# Substitutions in a nanobody against a Thiomonas sporulation related domain protein

The surface covered on the target, a sporulation related domain protein from Thiomonas, spanned two helices and their neighboring loops. It combined exposed backbone, a small hydrophobic patch and several charged side chains. The binder was a nanobody (VHH). All structures and outcomes described here were computed, not measured.

Target sequence: MAEPKALGHRRVRLARTCEQVGWYVQVGAFAEDVRFERLRSRLARDGFETCKAPQTPQNLRLLLVGAYPTRERADQARMRLEKLLGSASYLRHLPTSKHAP

Starting nanobody: QVQLVESGGGLVQPGGSLRLSCAASGFTDDIGVMAWFRQAPGKEREGVSWLRTYNGRTTYVDSVKDRFTISRHNANNTVYLQMNMLKPEDTAIYYCAARLGDGSDLDANYFAYWGQGTQVTVSS

A model of the two together, with the target as the first chain:
Amino acid sequence: MAEPKALGHRRVRLARTCEQVGWYVQVGAFAEDVRFERLRSRLARDGFETCKAPQTPQNLRLLLVGAYPTRERADQARMRLEKLLGSASYLRHLPTSKHAP
Amino acid sequence: QVQLVESGGGLVQPGGSLRLSCAASGFTDDIGVMAWFRQAPGKEREGVSWLRTYNGRTTYVDSVKDRFTISRHNANNTVYLQMNMLKPEDTAIYYCAARLGDGSDLDANYFAYWGQGTQVTVSS
């Protein structure tokens, strides 16, 4: 039961806060939970690792894909996600650093 | 149109070898993981082997470690499963699967593309 993947029976609908340090692709910003979860579940079914940004503007939920170990890897994913989703996506590094560009 | 086509299955004696092939077509070059799953009669589908296209890293279920090898031929988008030292418990339908995402959870629920399967039977 203590398998490498978490929980073994984890529900796909549960959103987790992004906790790993690294590069992420922001694929959406949502005022409504139902729209956030719709995109999250679609990306999860396609095998992307998704999470919710830990600190966001009020009234918004930011959907991130990651973590990636390098900016280059994240940018490759960003370009693929832009093509797949038909909408703009952006790189973010977490945690946000005062020295980050 | 995206398509995965398995081949190479068949009947083999215990201790024998088979090499499965999976030809992928209609994909962009951005496949994140290619994998083999299997389903024995009366059992749930289980993962067998995974290959991450980014760096070629491979992962195996414990029961096949040191007997099975997953590999990829980049020029024709073909992935292989070399199966050595086959046992009766390896009897199953073997499925090729692929997904675009590179996430860490390799459960079958996170693979969007599947082949039709090829039968492997290990029997004396």
């Amino acid at each position: 039961m203590a398998e490498p993947k978490a929980l073994g029976h984890r529900r796909v609908r549960l959103a987790r806060t992004c906790e790993q340090v690294g590069w992420y692709v922001q694929v959406g910003a949502f005022a409504e939970d139902v729209r956030f979860e719709r995109l999250r579940s679609r990306l999860a079914r396609d095998g992307f690792e998704t999470c919710k940004a830990p600190q966001t503007p009020q009234n918004l939920r930011l959907l991130l894909v990651g973590a990636y170990p390098t900016r280059e890897r994240a940018d490759q994913a960003r370009m693929r996600l832009e093509k797949l989703l038909g909408s703009a996506s952006y790189l973010r590094h977490l945690p946000t650093s005062k020295h980050a560009p | 149109q995206v398509q995965l086509v398995e081949s190479g299955g068949g009947l083999v004696q215990p201790g024998g070898s088979l090499r499965l092939s999976c030809a992928a077509s209609g994909f962009t070059d951005d496949i994140g993981v290619m994998a083999w799953f299997r389903q024995a009669p009366g059992k749930e589908r289980e993962g067998v082997s995974w290959l991450r296209t980014y760096n070629g890293r491979t992962t195996y279920v414990d029961s096949v470690k040191d007997r099975f090898t997953i590999s990829r031929h980049n020029a024709n988008n073909t992935v292989y499963l070399q199966m050595n030292m086959l046992k009766p418990e390896d009897t199953a339908i073997y499925y090729c699967a692929a997904r675009l995402g590179d996430g860490s959870d390799l459960d079958a629920n996170y693979f969007a593309y599947w082949g039709q399967g090829t039968q492997v039977t290990v029997s004396s």

Residues were numbered sequentially along each chain, not by an antibody scheme. Substitutions were always in the binder, and each variant was built on and compared with the incumbent, the best design so far.

Initially, CDR3 made most of the contacts. Binder residues L100 through G103 paired their backbone with that of target D46 and G47, while L100 lay against target F48 and L84. Binder D102 engaged target Y68 and R73, and binder S104 hydrogen-bonded to target E49.

## Variant 1: R99H/S104H

R99H/S104H scored far below the starting design. Binder R99 had rested on target G47, and S104 had bonded to target E49 through both backbone and side chain. The variant could not be placed reliably. Histidine may have lacked arginine's reach or been too bulky to replace serine.

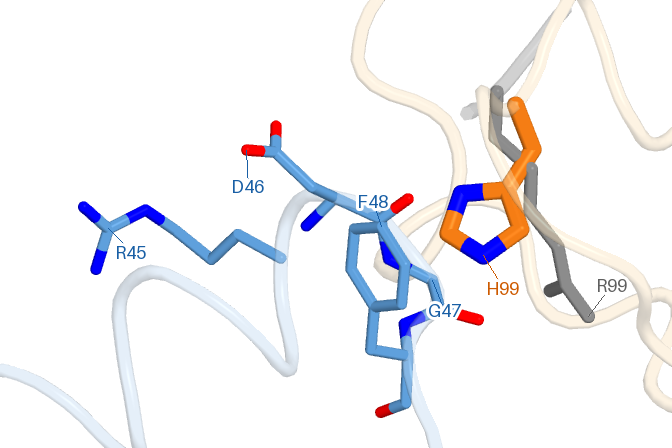
R99H is laid onto the earlier pose near target D46 and G47, with the old side chain gray, the new one orange and target residues blue. In every panel, a dashed line is a polar contact in that particular model; a bond that most other predictions lack is treated as absent in the text.

## Variant 2: L100H/G103L

With L100H/G103L, predicted affinity decreased sharply, and no dependable pose emerged. Histidine put a polar ring where leucine had covered the hydrophobic target residues F48 and L84. Leucine added bulk where G103 had approached the backbone of target G47. Either could have unseated the loop.

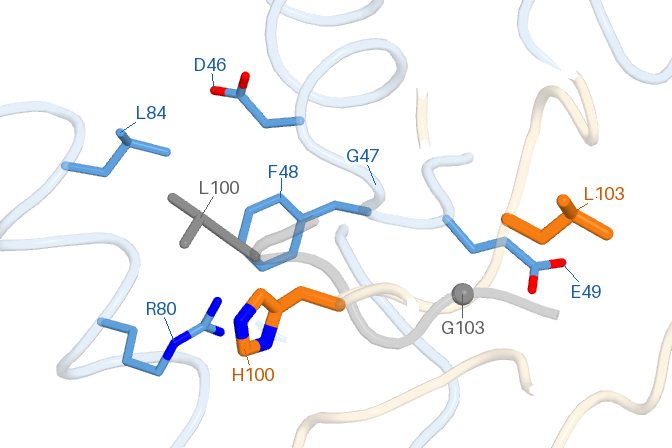
L100H/G103L is shown with target D46, G47, F48 and L84.

## Variant 3: G101N/D102E

The calculation strongly disfavored G101N/D102E. Binder G101 had paired with the backbone of target D46, while D102 had bonded to target G47 and Y68 and formed a salt bridge with R73. The new pose was uncertain. Because glutamate preserved the charge, lost glycine flexibility or added side-chain length seemed likelier causes.

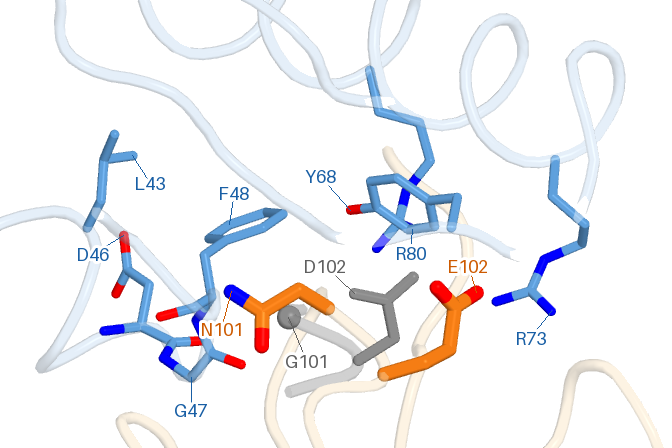
G101N/D102E is laid onto the earlier pose beside target D46, G47, Y68 and R73.

## Variant 4: G32Q/N109D

G32Q/N109D scored far above the starting design and became the incumbent. In CDR1, Q32 packed against target R80, which glycine had only grazed. Position 109 stayed in marginal contact with target R45.

Binder D30 and D102 gained salt bridges to target K83 and R80, respectively. The backbones of binder D30 and L100 released target R80, and that of L100 gained a bond to target D46. Better packing and more negative charge near a basic surface were both plausible contributors.

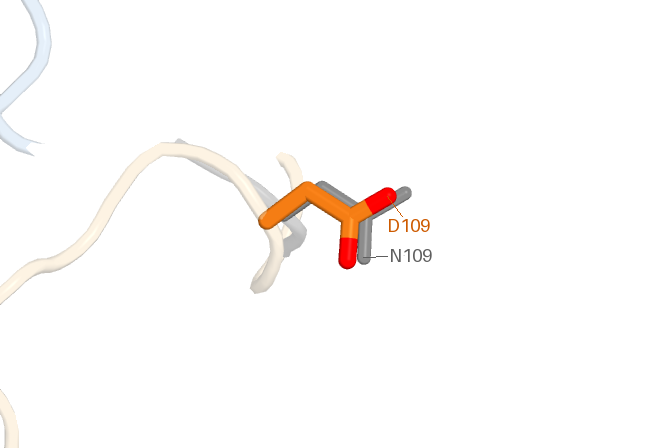
N109D is shown with no target residue close enough to draw.

## Variant 5: R99M/G103Q

By the model, R99M/G103Q was much less likely to bind. M99 kept arginine's contact with target G47 but not with D46. Q103 retained its backbone bond and added packing on target G47 and E49. However, the pose shifted, and hydrogen bonds from binder L100 to target D46 and from binder D102 to target Y68 disappeared. The added packing apparently did not make up for the displacement.

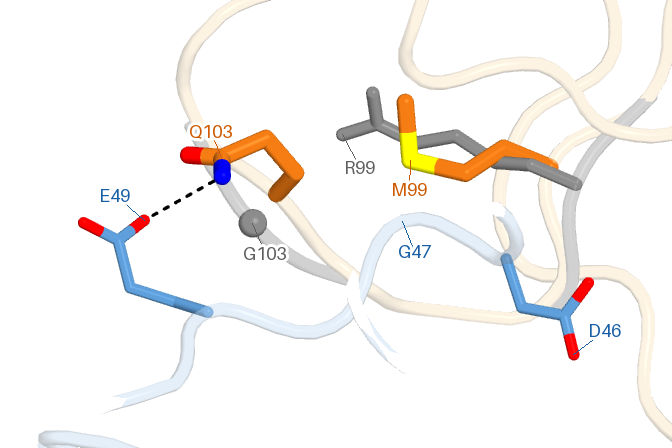
R99M/G103Q is shown near target D46, G47 and E49, with the old binder laid onto the new pose.

## Variant 6: L100Y/D102L

L100Y/D102L was expected to hurt binding severely, and the model found no convincing placement. Tyrosine may have been too large for leucine's seat on target F48 and L84. Leucine at 102 could reproduce neither aspartate's hydrogen bond to target Y68 nor its salt bridge with R80.

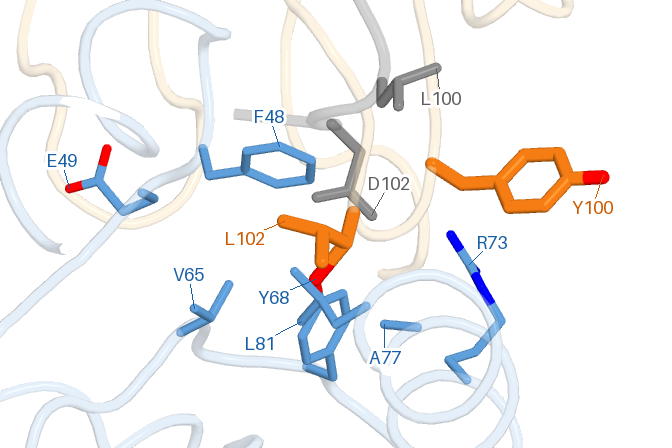
L100Y/D102L appears with target F48, Y68 and R73.

## Variant 7: Q32G/Y110F

Q32G/Y110F scored below the incumbent. Returning to glycine gave up the packing on target R80, and the salt bridge from binder D30 to target K83 also went. F110 only skimmed target A44 through G47, losing tyrosine's backbone bond to G47. That bond did not involve the hydroxyl, so its loss suggested a small loop rearrangement.

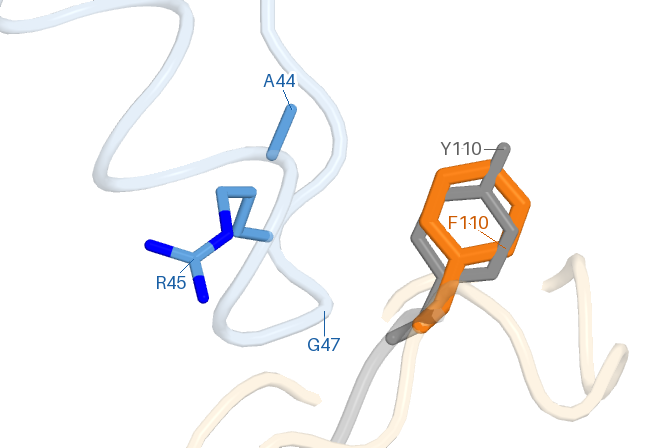
Y110F is shown beside target A44, R45 and G47.

## Variant 8: Q32G/T53L

Predicted affinity fell steeply with Q32G/T53L, which yielded no trustworthy pose. The glutamine that had packed on target R80 was again removed, while T53 in CDR2 had made no steady target contact. Other designs with G32 had held a pose, so suspicion fell on T53L, though the contacts offered no explanation.

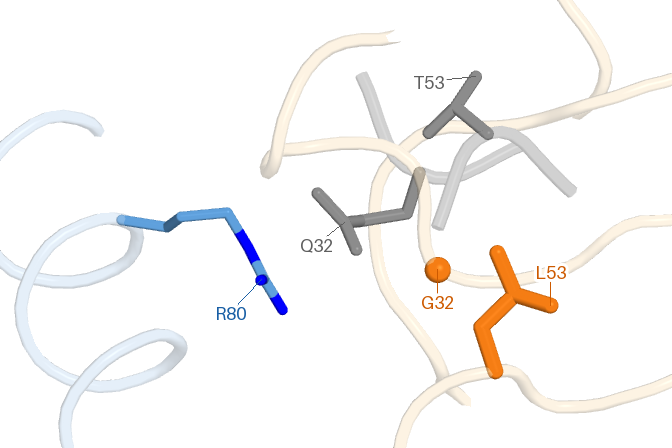
Q32G/T53L is shown with target R80.

## Variant 9: D102N/S104T

D102N/S104T was disfavored by the calculation. T104 preserved serine's hydrogen bonding to target E49. N102, although similar in shape to aspartate, lost the bonds to target G47 and Y68 and the salt bridge with R80. This pointed to a need for negative charge at 102, beside the target's arginines.

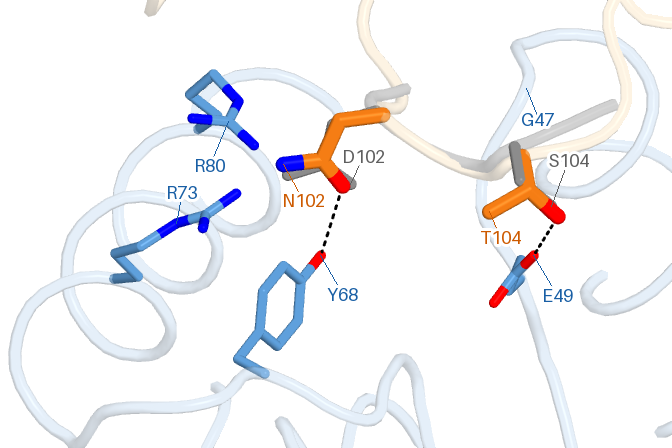
D102N/S104T appears with target G47, E49, Y68, R73 and R80.

## Variant 10: D30E/D102E

Predicted affinity increased with D30E/D102E, and both substitutions were carried forward. E30 kept the salt bridge to target K83 and now packed on it as well as on R80. E102 bridged to both target R73 and R80, although it left Y68, and binder Y54 lost its contact with target R73.

The longer acids may have reached the basic side chains more comfortably. Glutamate's acceptance here also made G101N the likelier problem in variant 3, though the surrounding sequence differed.

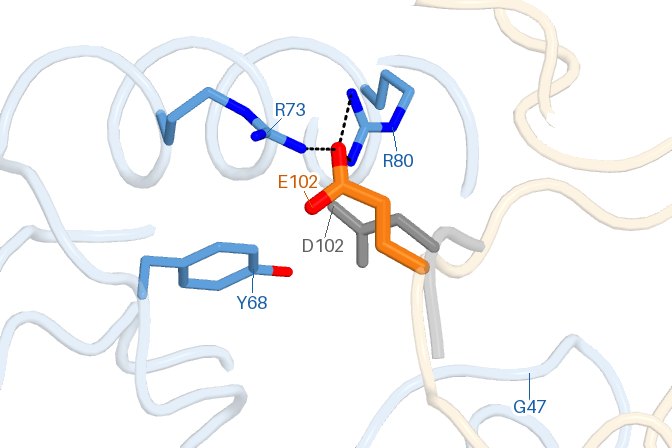
D102E is shown among target G47, Y68, R73 and R80.

## Variant 11: F27W/D29S

F27W/D29S was more likely to bind, by the model, and became the incumbent. Phenylalanine had touched target K83, whereas the larger tryptophan also reached L84, plausibly extending the hydrophobic contact. Neither residue at 29 contacted the target consistently. Binder E102 regained target Y68 while losing its bridge to R73, and binder Y54 returned to that arginine.

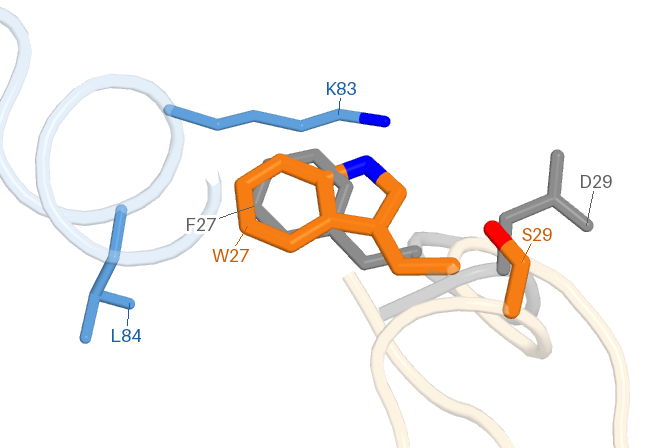
F27W/D29S is shown with target K83 and L84.

## Variant 12: R99K/E102Y

R99K/E102Y scored far below the incumbent and could not be positioned with confidence. Lysine kept the charge at 99 but lacked the flat guanidinium of the arginine that had lain against target D46 and G47. Tyrosine replaced the carboxylate serving target Y68 and R80 with a bulky neutral ring, probably a poor match.

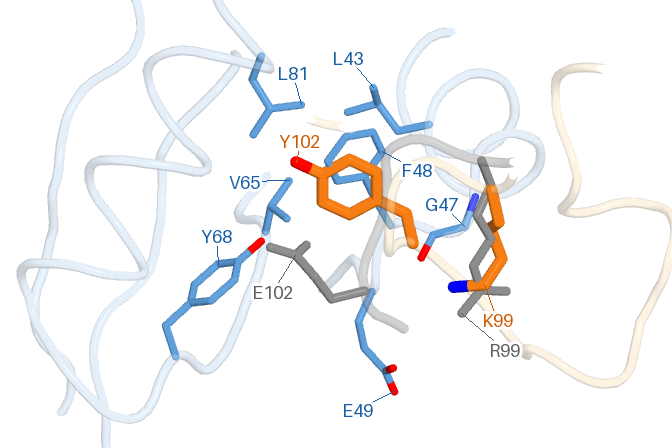
R99K/E102Y is laid onto the earlier pose near target G47, F48 and Y68.

## Variant 13: R99K/F111H

The calculation heavily disfavored R99K/F111H, leaving the pose unresolved. Binder R99 had packed on target D46 and G47, and F111 had paired with the backbone of target R45. Histidine could in principle make that backbone bond, so the phenyl ring may have supported the loop's shape. Alternatively, R99K, shared with variant 12, could have caused both declines.

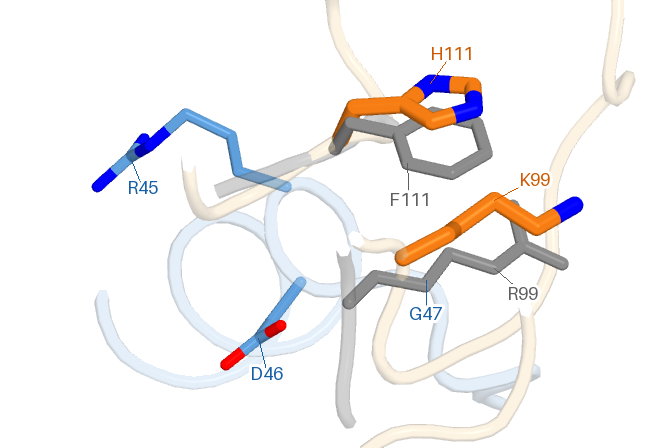
R99K/F111H is laid onto the earlier pose beside target R45, D46 and G47.

## Variant 14: W27I/E102Q

W27I/E102Q made the nanobody far less likely to bind in the model, with no reliable complex. Isoleucine offered less surface than tryptophan had presented to target K83 and L84. Glutamine matched glutamate's length but could not form its salt bridge with target R80, echoing the loss of charge in variant 9.

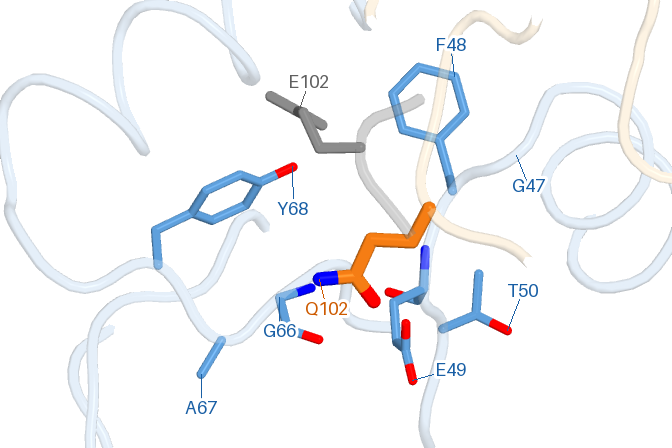
E102Q is laid onto the earlier pose near target G47, F48 and Y68.

## Variant 15: L100K/E102S

A large decrease in predicted affinity followed L100K/E102S. K100 retained contact with target D46 and F48 but lost L84 and R80, while the short S102 merely brushed target G47 and Y68. The pose moved, bringing binder Y110 to target V12 and R13 but separating binder W27 from target L84. A salt bridge that binder D109 had by then formed with target K5 also broke. Adding a cation and removing an anion probably suited this basic region poorly.

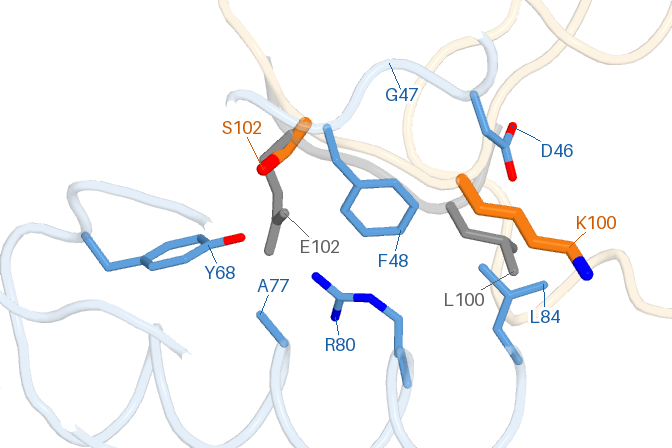
L100K/E102S appears with target D46, F48, Y68, R80 and L84.

## Variant 16: E30D/Y110F

E30D/Y110F scored about level with the incumbent, which was retained. D30 kept the salt bridge to target K83 but no longer packed on it. F110 preserved the packing on target A44 and the backbone bond to G47, while binder D109 lost its bridge to target K5.

Unless opposing effects cancelled, that bridge, the hydroxyl at 110 and the extra length at 30 were dispensable. This hinted that Q32G had mattered more in variant 7, and D102E in variant 10.

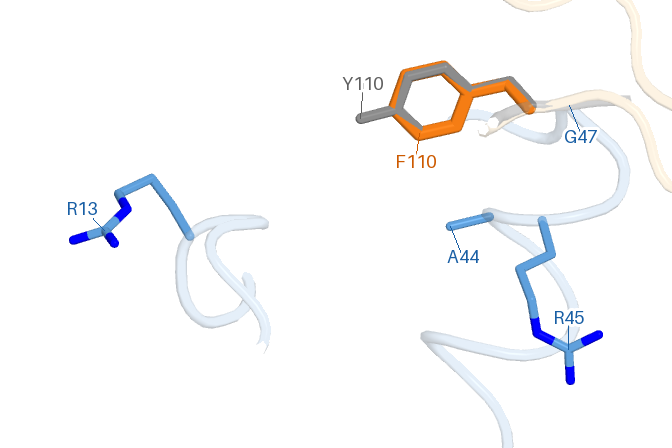
Y110F is shown with target R13, A44, R45 and G47.

## Variant 17: W27V/D109W

W27V/D109W was expected to hurt binding greatly. Valine made no lasting contact where tryptophan had covered target K83 and L84. W109 traded the salt bridge with target K5 for packing on R10, V12 and R45 and a backbone hydrogen bond to R45. These gains seemingly could not offset the lost aromatic contact, the lost negative charge, or both.

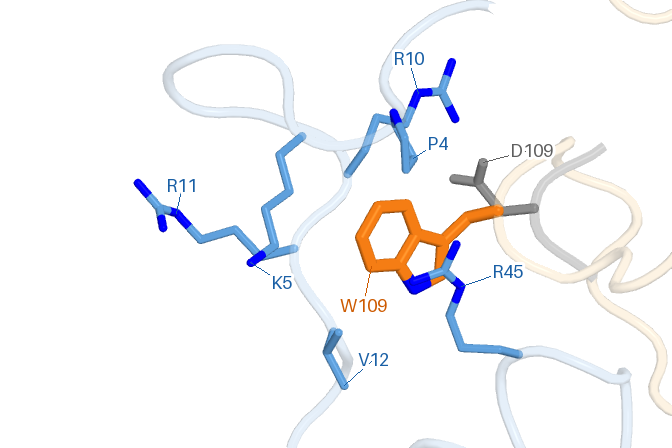
D109W is shown near target K5, R10, V12 and R45.

## Variant 18: W27F/S104D

W27F/S104D scored below the incumbent. F27 made only glancing contact with target K83 and L84. D104 kept the backbone hydrogen bond to target E49 but brought a like charge close to it, and the bridge from binder D109 to target K5 was lost. Reduced packing and charge repulsion were both reasonable explanations.

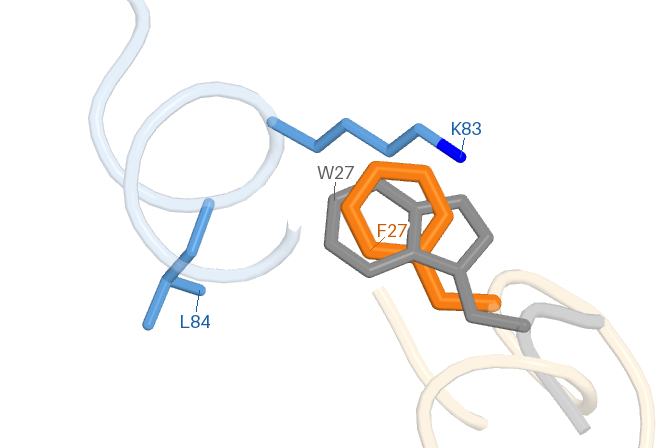
W27F is shown beside target K83 and L84.

## The final design

Variant 11 was the best design overall. It carried F27W/D29S/D30E/G32Q/D102E/N109D, scored far above the starting nanobody and had a confidently predicted interface.

Final sequence: QVQLVESGGGLVQPGGSLRLSCAASGWTSEIQVMAWFRQAPGKEREGVSWLRTYNGRTTYVDSVKDRFTISRHNANNTVYLQMNMLKPEDTAIYYCAARLGEGSDLDADYFAYWGQGTQVTVSS

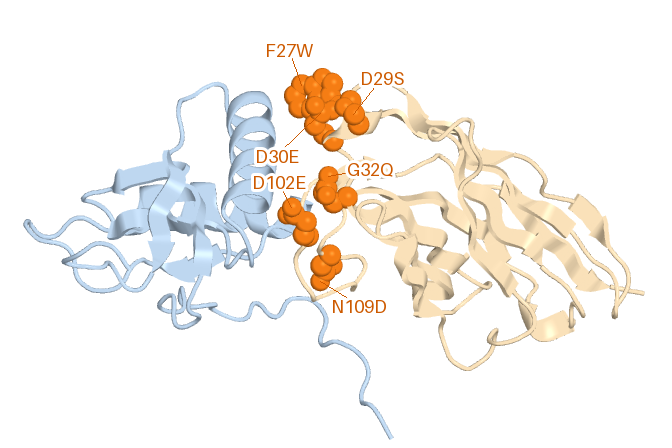
The final complex is shown with the target pale blue, the binder pale orange and the side chains that differ from the start as orange spheres.

## What the predictions favored

The predictions favored a CDR3 whose backbone paired with target R45, D46 and G47 through binder positions 100–103 and 110–112. Within it, they preferred leucine at 100 against target F48 and L84, and an acid at 102 near target Y68, R73 and R80, with glutamate in the best design. Glycines at 101 and 103, arginine at 99, phenylalanine at 111 and a small neutral residue at 104 completed the preferred loop. Position 110 accepted tyrosine or phenylalanine in the final background. Aspartate at 109 accompanied a large gain, although its salt bridge appeared optional.

In CDR1, the calculation favored tryptophan at 27 over target K83 and L84, either acid at 30 beside target K83, and glutamine at 32 against target R80.

The changes to avoid, by the model, were removing the charge at 102, replacing R99 or the CDR3 glycines, putting polar or charged groups at 100, shrinking 27, placing an acid beside target E49 and, less explicably, introducing leucine at 53. Because substitutions came in pairs, each single-position preference remained an inference.